User: The target is dihydrofolate synthase / folylpolyglutamate synthase from Bacilli: MDGAHNPHAIKALLATLQERFADYRKEILFTCIKTKALEDMLDLLGAMPDTELTLTHFDDSRATDENVLEEAAKSRNLSYQGWQDFLEQKLTDKKEEKQTVRIVTGSLYFLSQVRAYLMERKNENGYTKD

The starting nanobody, numbered sequentially along the chain, is: QVQLQESGGGLVQAGGSLRLSCVASGRTPSRRVDVWFRQAPGKERKFVAAIVTEMTAYAESVKGRFTISRDNAKNTVHLQMNSLKPEDTAVYYCHSFDTEERESYWGKGTQVTVSS

This is the structural model for those sequences.
Amino acid sequence: MDGAHNPHAIKALLATLQERFADYRKEILFTCIKTKALEDMLDLLGAMPDTELTLTHFDDSRATDENVLEEAAKSRNLSYQGWQDFLEQKLTDKKEEKQTVRIVTGSLYFLSQVRAYLMERKNENGYTKD
Amino acid sequence: QVQLQESGGGLVQAGGSLRLSCVASGRTPSRRVDVWFRQAPGKERKFVAAIVTEMTAYAESVKGRFTISRDNAKNTVHLQMNSLKPEDTAVYYCHSFDTEERESYWGKGTQVTVSS
Repeated sequence: MDGAHNPHAIKALLATLQERFADYRKEILFTCIKTKALEDMLDLLGAMPDTELTLTHFDDSRATDENVLEEAAKSRNLSYQGWQDFLEQKLTDKKEEKQTVRIVTGSLYFLSQVRAYLMERKNENGYTKD
Repeated sequence: QVQLQESGGGLVQAGGSLRLSCVASGRTPSRRVDVWFRQAPGKERKFVAAIVTEMTAYAESVKGRFTISRDNAKNTVHLQMNSLKPEDTAVYYCHSFDTEERESYWGKGTQVTVSS
């Protein structure tokens, strides 16, 4: 998903969450590339029921600056956390998943880094991964 | 404290149109998200449309048929519903989220019934 020049992705995510996961608690990890739409995207995501929004930063020259995302989280009383730490915490939680859906979103470049990280983690853990 | 009141619901034949209004009274926040939800009998409340300063969003089932708009001078949010279908039958709720105070306000709902 790309937040900067495809705001349609946030609109589609909202539709999916409300149509398919209305009964679920939603945990969203969000960052994006530089965009004028950041505040509107955060407002829309934050207004949805049963949703916890966590902001993060990723290493890419196109990424929204870390201080911008951190200040946006602070001003909205949202969590701000390193994305690798966030994923490790959630991957080690052994909760039943049918009441919670977890979404990583905001930029295709970010998702590419997350995917690569999860693939490498999977290789390191061999036969113990589910 | 913000109070929301919907109006404009009613009975309409399939293919028809209705325009819903949601009037806010009391102190209104300068920055907010206004959302329409709907709830059919026995079903979960579902998102219909949202508007924030520069962005609108729509559920896939209503794109091209419904339009959300806001008149800040009158503290009113509208939902123009065209090409109505029986599956649009529901109680429609307006919702306003104050992004500064992080507070939610809900209207009491207005019934929309679309006959075939």

Model: All structures and effects here come from computational prediction, so real binding may differ.

User: What consequence does R102D have for the nanobody's binding?

Model: Binding is predicted to weaken. In CDR3, R102 hydrogen-bonds to the backbone of target R76, whereas the aspartate mutant cannot be placed on the target reliably. A short, negative side chain may suit this spot poorly. The starting design remains the template.

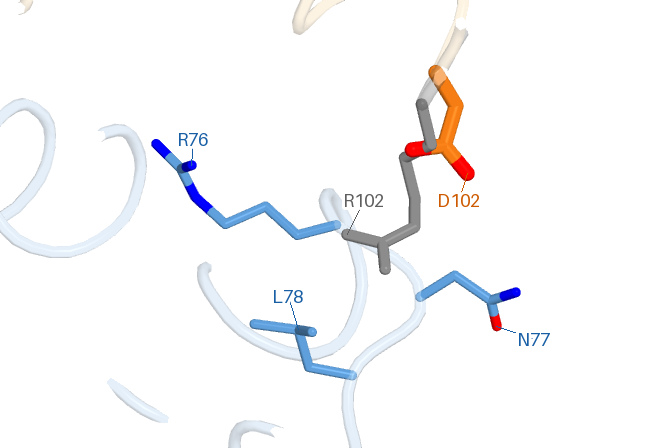
R102D laid onto the earlier pose near target R76, N77 and L78, with the old side chain gray, the new one orange and target residues blue. In every panel, a dashed line is a polar contact in that particular model; the discussion ignores those that don't recur across predictions.

User: Tighter or looser binding after D34N?

Model: Tighter, by prediction, so D34N enters the template. Neither residue at this CDR1 position keeps steady contact with the target, but binder R31 gains a hydrogen bond to the backbone of target E39. The benefit is probably indirect, perhaps because removing the charge helps the loop settle.

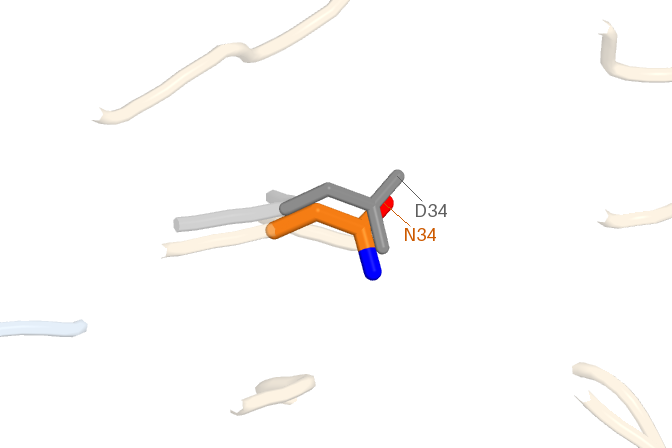
D34N, with no target residue close enough to draw.

User: Relative to the template, would E54W raise or lower binding?

Model: Neither is expected, so it is not kept. In CDR2, E54 only grazes target D40. Tryptophan rests against target K36 and D40 and makes a backbone hydrogen bond with D40. However, the hydrogen bonds from binder R31 to target E39 and binder T53 to D40 disappear, which may cancel the gain.

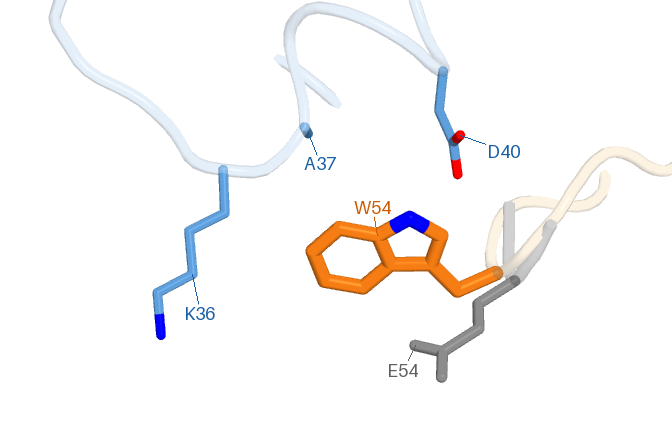
E54W beside target K36, A37 and D40.

User: Should F97M be considered a gain-of-binding mutant?

Model: No, it is predicted to lose binding, and F97 stays. Both side chains lie against target G46 and A47 from CDR3, but in the mutant binder V33 loses touch with target L44. Such small target residues leave a flat helix surface, which a rigid ring probably covers better than a flexible chain.

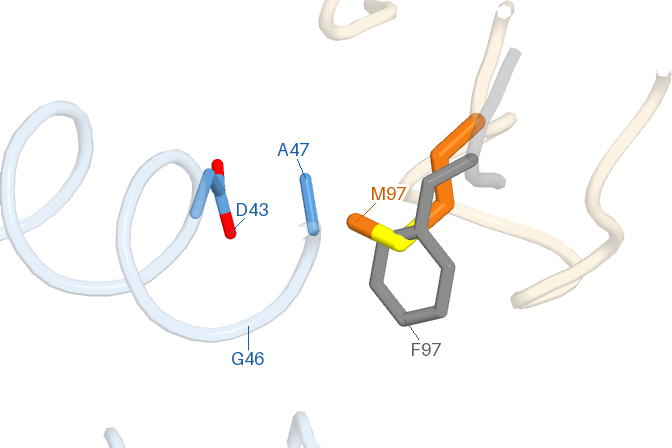
F97M beside target D43, G46 and A47.

User: Tell me plainly whether T56M helps or harms.

Model: Neither, in the predictions, and the template keeps T56. Threonine and methionine both just brush target K11 from CDR2, so the longer side chain finds nothing more to hold. Binder R102 loses its hydrogen bond to target R76 at no evident cost.

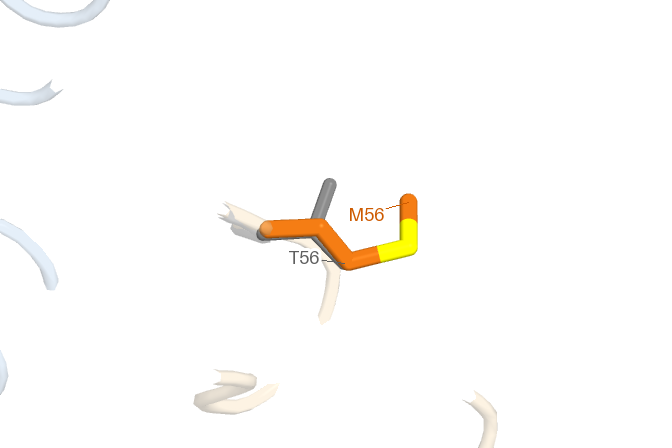
T56M, with no target residue within drawing range.

User: Does R102Y compromise recognition of the target?

Model: No, predicted recognition is about the same, and R102 stays. Arginine touches target R76 and hydrogen-bonds to its backbone. Tyrosine gives up that bond but leans on target R76 and L78. Taken with R102D, this suggests that a large side chain with surface to offer matters more than the bond itself.

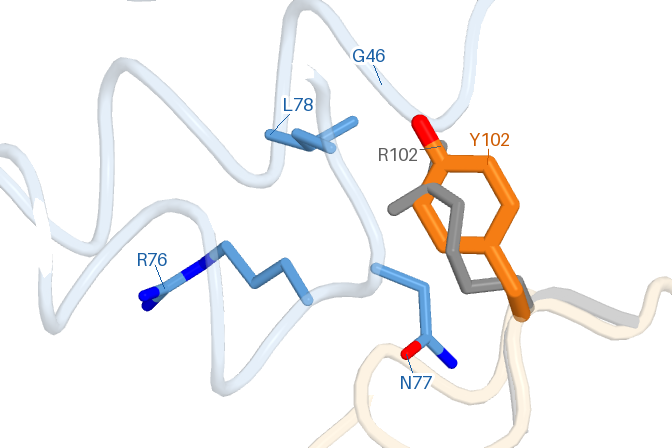
R102Y beside target G46, R76, N77 and L78.

User: What does M55Y do to binding?

Model: The modelled binding becomes weaker, so M55 stays. This CDR2 methionine nestles among target P7, D40, M41 and L44. Tyrosine keeps P7 and D40 and reaches K11, but misses the hydrophobic M41 and L44. Binder R31 also loses its bond to target E39, and binder V33 its contact with L44. A stiff ring probably cannot follow methionine into this recess.

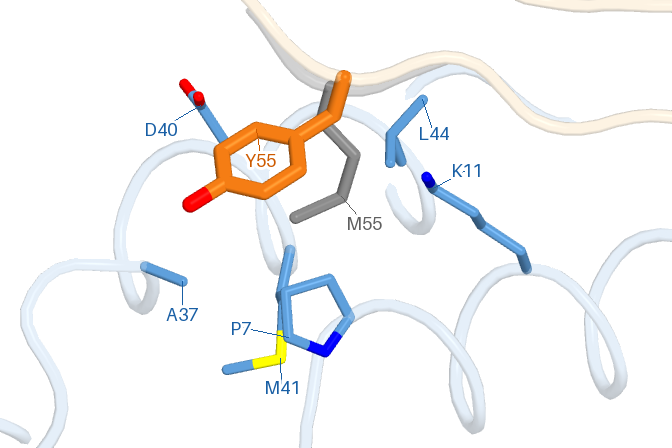
M55Y among target P7, K11, A37, D40, M41 and L44.

User: Is binding tighter or looser with V33Y?

Model: Much looser, by prediction, and the edit is dropped. In CDR1, V33 fits against D43, L44 and A47 on the target helix. With tyrosine, no dependable binding arrangement emerges, probably because there is too little room for the ring.

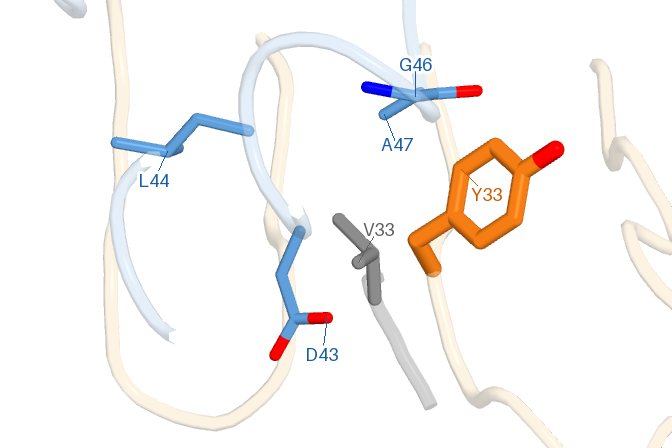
V33Y beside target D43, L44, G46 and A47.

User: Would M55P be expected to raise or lower binding against the template?

Model: Lower it sharply, most likely, so M55 stays again. The mutant's position on the target becomes uncertain. Proline lacks methionine's reach toward target P7, D40, M41 and L44, and its constrained backbone may also distort CDR2.

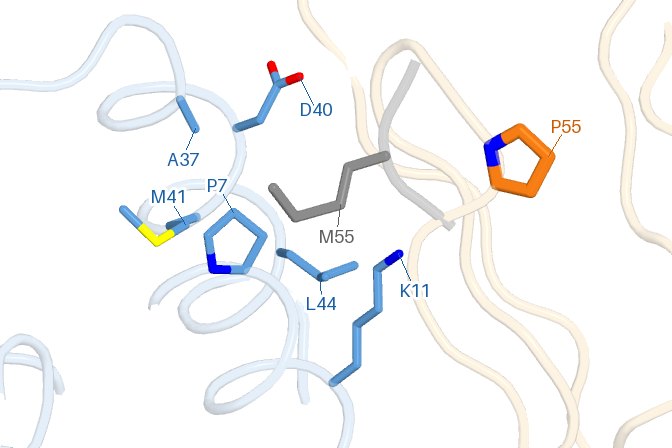
M55P laid onto the earlier pose, among target P7, K11, A37, D40, M41 and L44.

User: Does T53N count as a gain-of-binding edit?

Model: Yes, it is predicted to gain binding, and the template becomes D34N/T53N. Asparagine keeps threonine's hydrogen bond from CDR2 to target D40 and also sits snugly against that residue, which may explain the gain. Binder R31 loses its bond to target E39, so that bond seems dispensable.

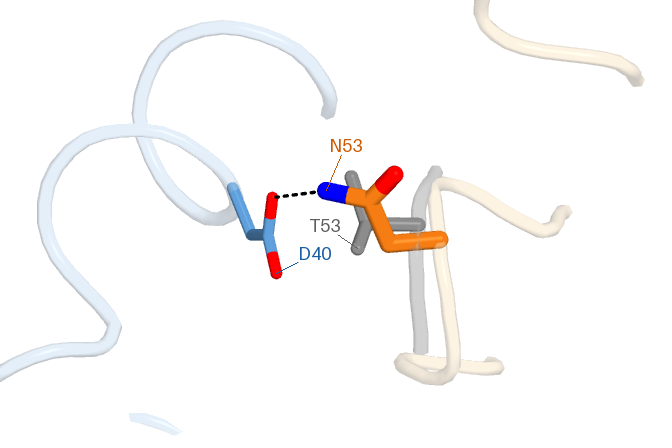
T53N beside target D40.

User: Plainly, does E100R help or harm?

Model: It helps, in the predictions, making the template D34N/T53N/E100R. In CDR3, E100 has no steady target contact, and the arginine sits near target R76, a like charge, which does not explain a gain. The benefit may be indirect: binder R102 now touches target N77 and L78, and binder M55 reaches target K11, although binder V33 loses target L44.

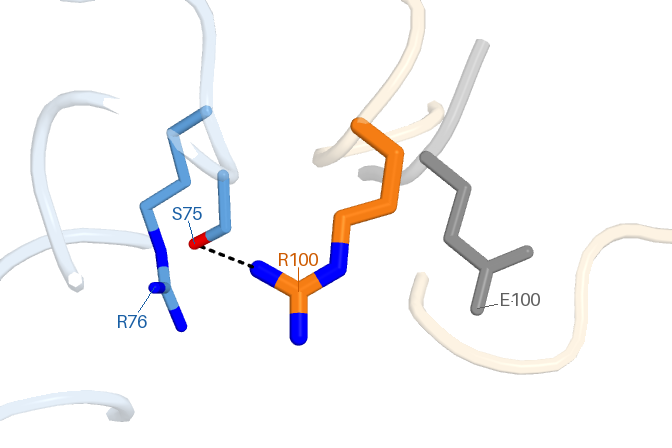
E100R near target S75 and R76.

User: Is recognition compromised by R31E?

Model: No, it is expected to be about unchanged, and R31 stays. In CDR1, R31 forms a salt bridge with target D43 but also lies near the positive target R76. Glutamate makes no lasting contact. Losing an attraction and a repulsion together may balance out.

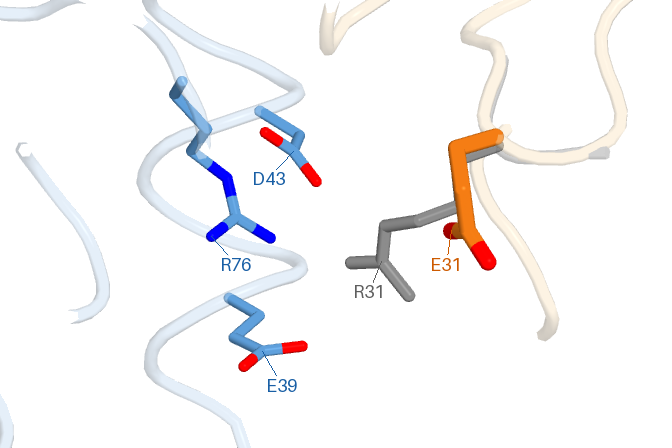
R31E near target E39, D43 and R76.

User: How does F97E affect binding?

Model: Predicted binding becomes far weaker, and the edit is rejected. The ring that covers target G46 and A47 is gone, and the mutant finds no convincing placement. Burying a carboxylate against this nonpolar patch would be costly, which may be why glutamate does so poorly.

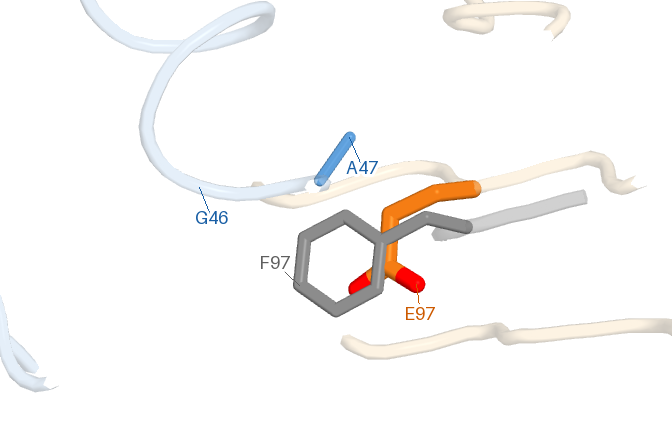
F97E beside target G46 and A47.

User: Tighter or looser with V33D?

Model: Far looser, as modelled, so V33 stays. Valine touches target D43 and A47 in this template, while the aspartate mutant has no trustworthy docking position. Aspartate is similar in size, so the likely problem is a negative charge beside D43 in place of a hydrophobic contact.

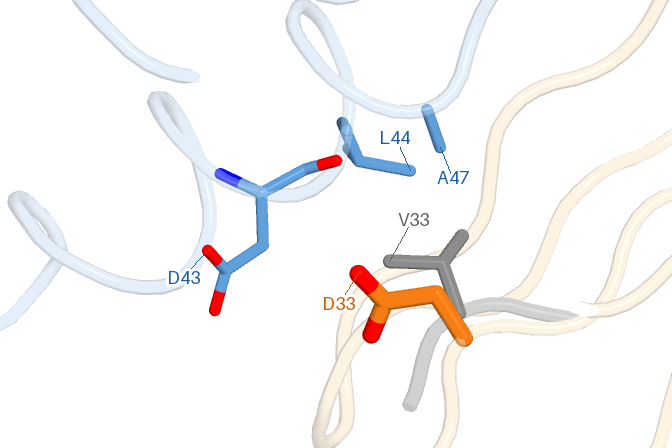
V33D laid onto the earlier pose, beside target D43, L44 and A47.

User: Compared with the template, would T99N raise or lower binding?

Model: It is expected to lower it, and T99 stays. This CDR3 threonine simply rests on target D43. Asparagine adds hydrogen bonds to the side chain and backbone of D43 and touches target G46. Yet binder V35 loses target M48, and binder M55 loses target K11, suggesting that the local gain disturbs the wider fit.

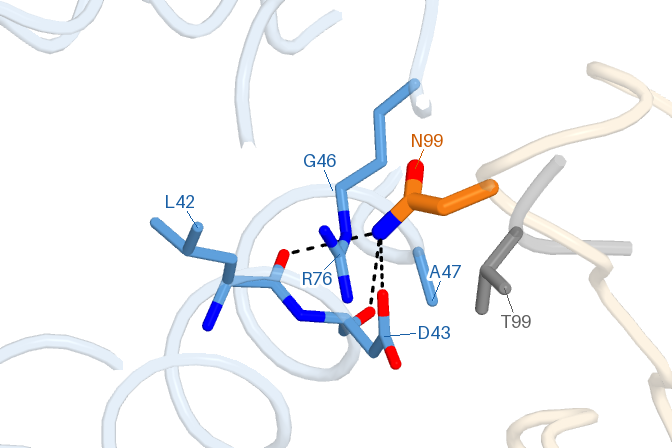
T99N near target L42, D43, G46, A47 and R76.

User: Is T56Q a gain-of-binding edit?

Model: No, it is predicted to be neutral and is not kept. In this template, binder residue 56 hydrogen-bonds to target K11 through its backbone, which glutamine does as well as threonine. As with T56M, the side chain seems to matter little.

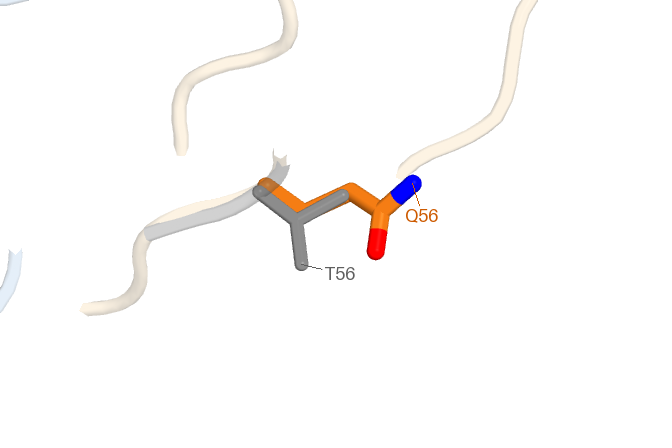
T56Q, with no target residue near enough to show.

User: Put plainly, does T99Y help or harm?

Model: It harms predicted binding, so T99 stays. Where threonine only touches target D43, tyrosine also reaches target G46 and R76, hydrogen-bonds to the backbone of L42 and D43, and makes a backbone hydrogen bond with N77. Meanwhile, binder R31 moves away from target D43 and R76, and framework F47 loses target M48. As with asparagine, a larger residue seems to gain contacts at the expense of the fit elsewhere.

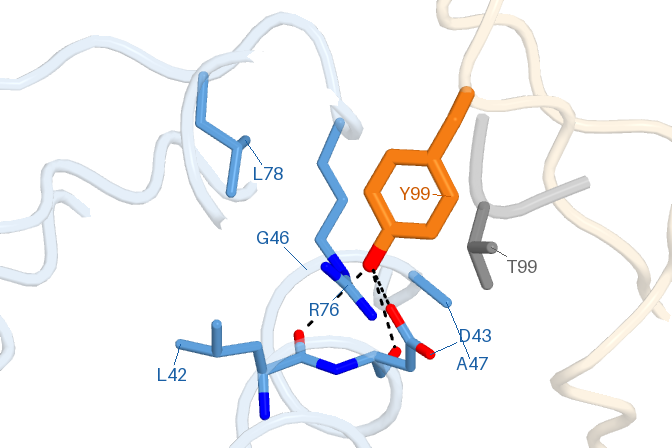
T99Y near target L42, D43, G46, A47, R76 and L78.

User: Which design is best overall?

Model: D34N/T53N/E100R is predicted to bind far better than the starting nanobody, with moderate confidence in the modelled interface. Its sequence is: QVQLQESGGGLVQAGGSLRLSCVASGRTPSRRVNVWFRQAPGKERKFVAAIVNEMTAYAESVKGRFTISRDNAKNTVHLQMNSLKPEDTAVYYCHSFDTRERESYWGKGTQVTVSS

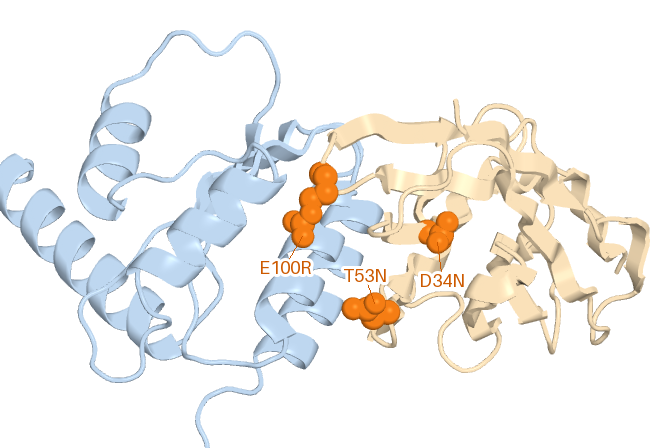
The final complex, with the target pale blue, the binder pale orange and the side chains changed from the start as orange spheres.

User: What does this target want from a binder?

Model: The predictions favor a close fit along the target helix from D40 to A47. On the binder, that means a small hydrophobic valine at 33, a flexible methionine at 55 reaching target M41 and L44, an aromatic phenylalanine at 97 over target G46 and A47, and a compact threonine at 99. Binder V35, F37 and F47 add contacts around target M48 and P49, though they are untested.

Asparagine is favored at binder position 53, where it hydrogen-bonds to target D40, and a large residue such as arginine or tyrosine at 102, beside the target loop following R76. Binder N34 and R100 each replace an acidic residue and seem to help indirectly. Positions 31, 54 and 56 tolerate the edits tried.

The predictions disfavor acidic residues at binder positions 33, 97 and 102, tyrosine at 33 or 55, proline at 55, methionine at 97 and larger side chains at 99. Extra hydrogen bonds offer no expected benefit when they come at the cost of the surrounding fit.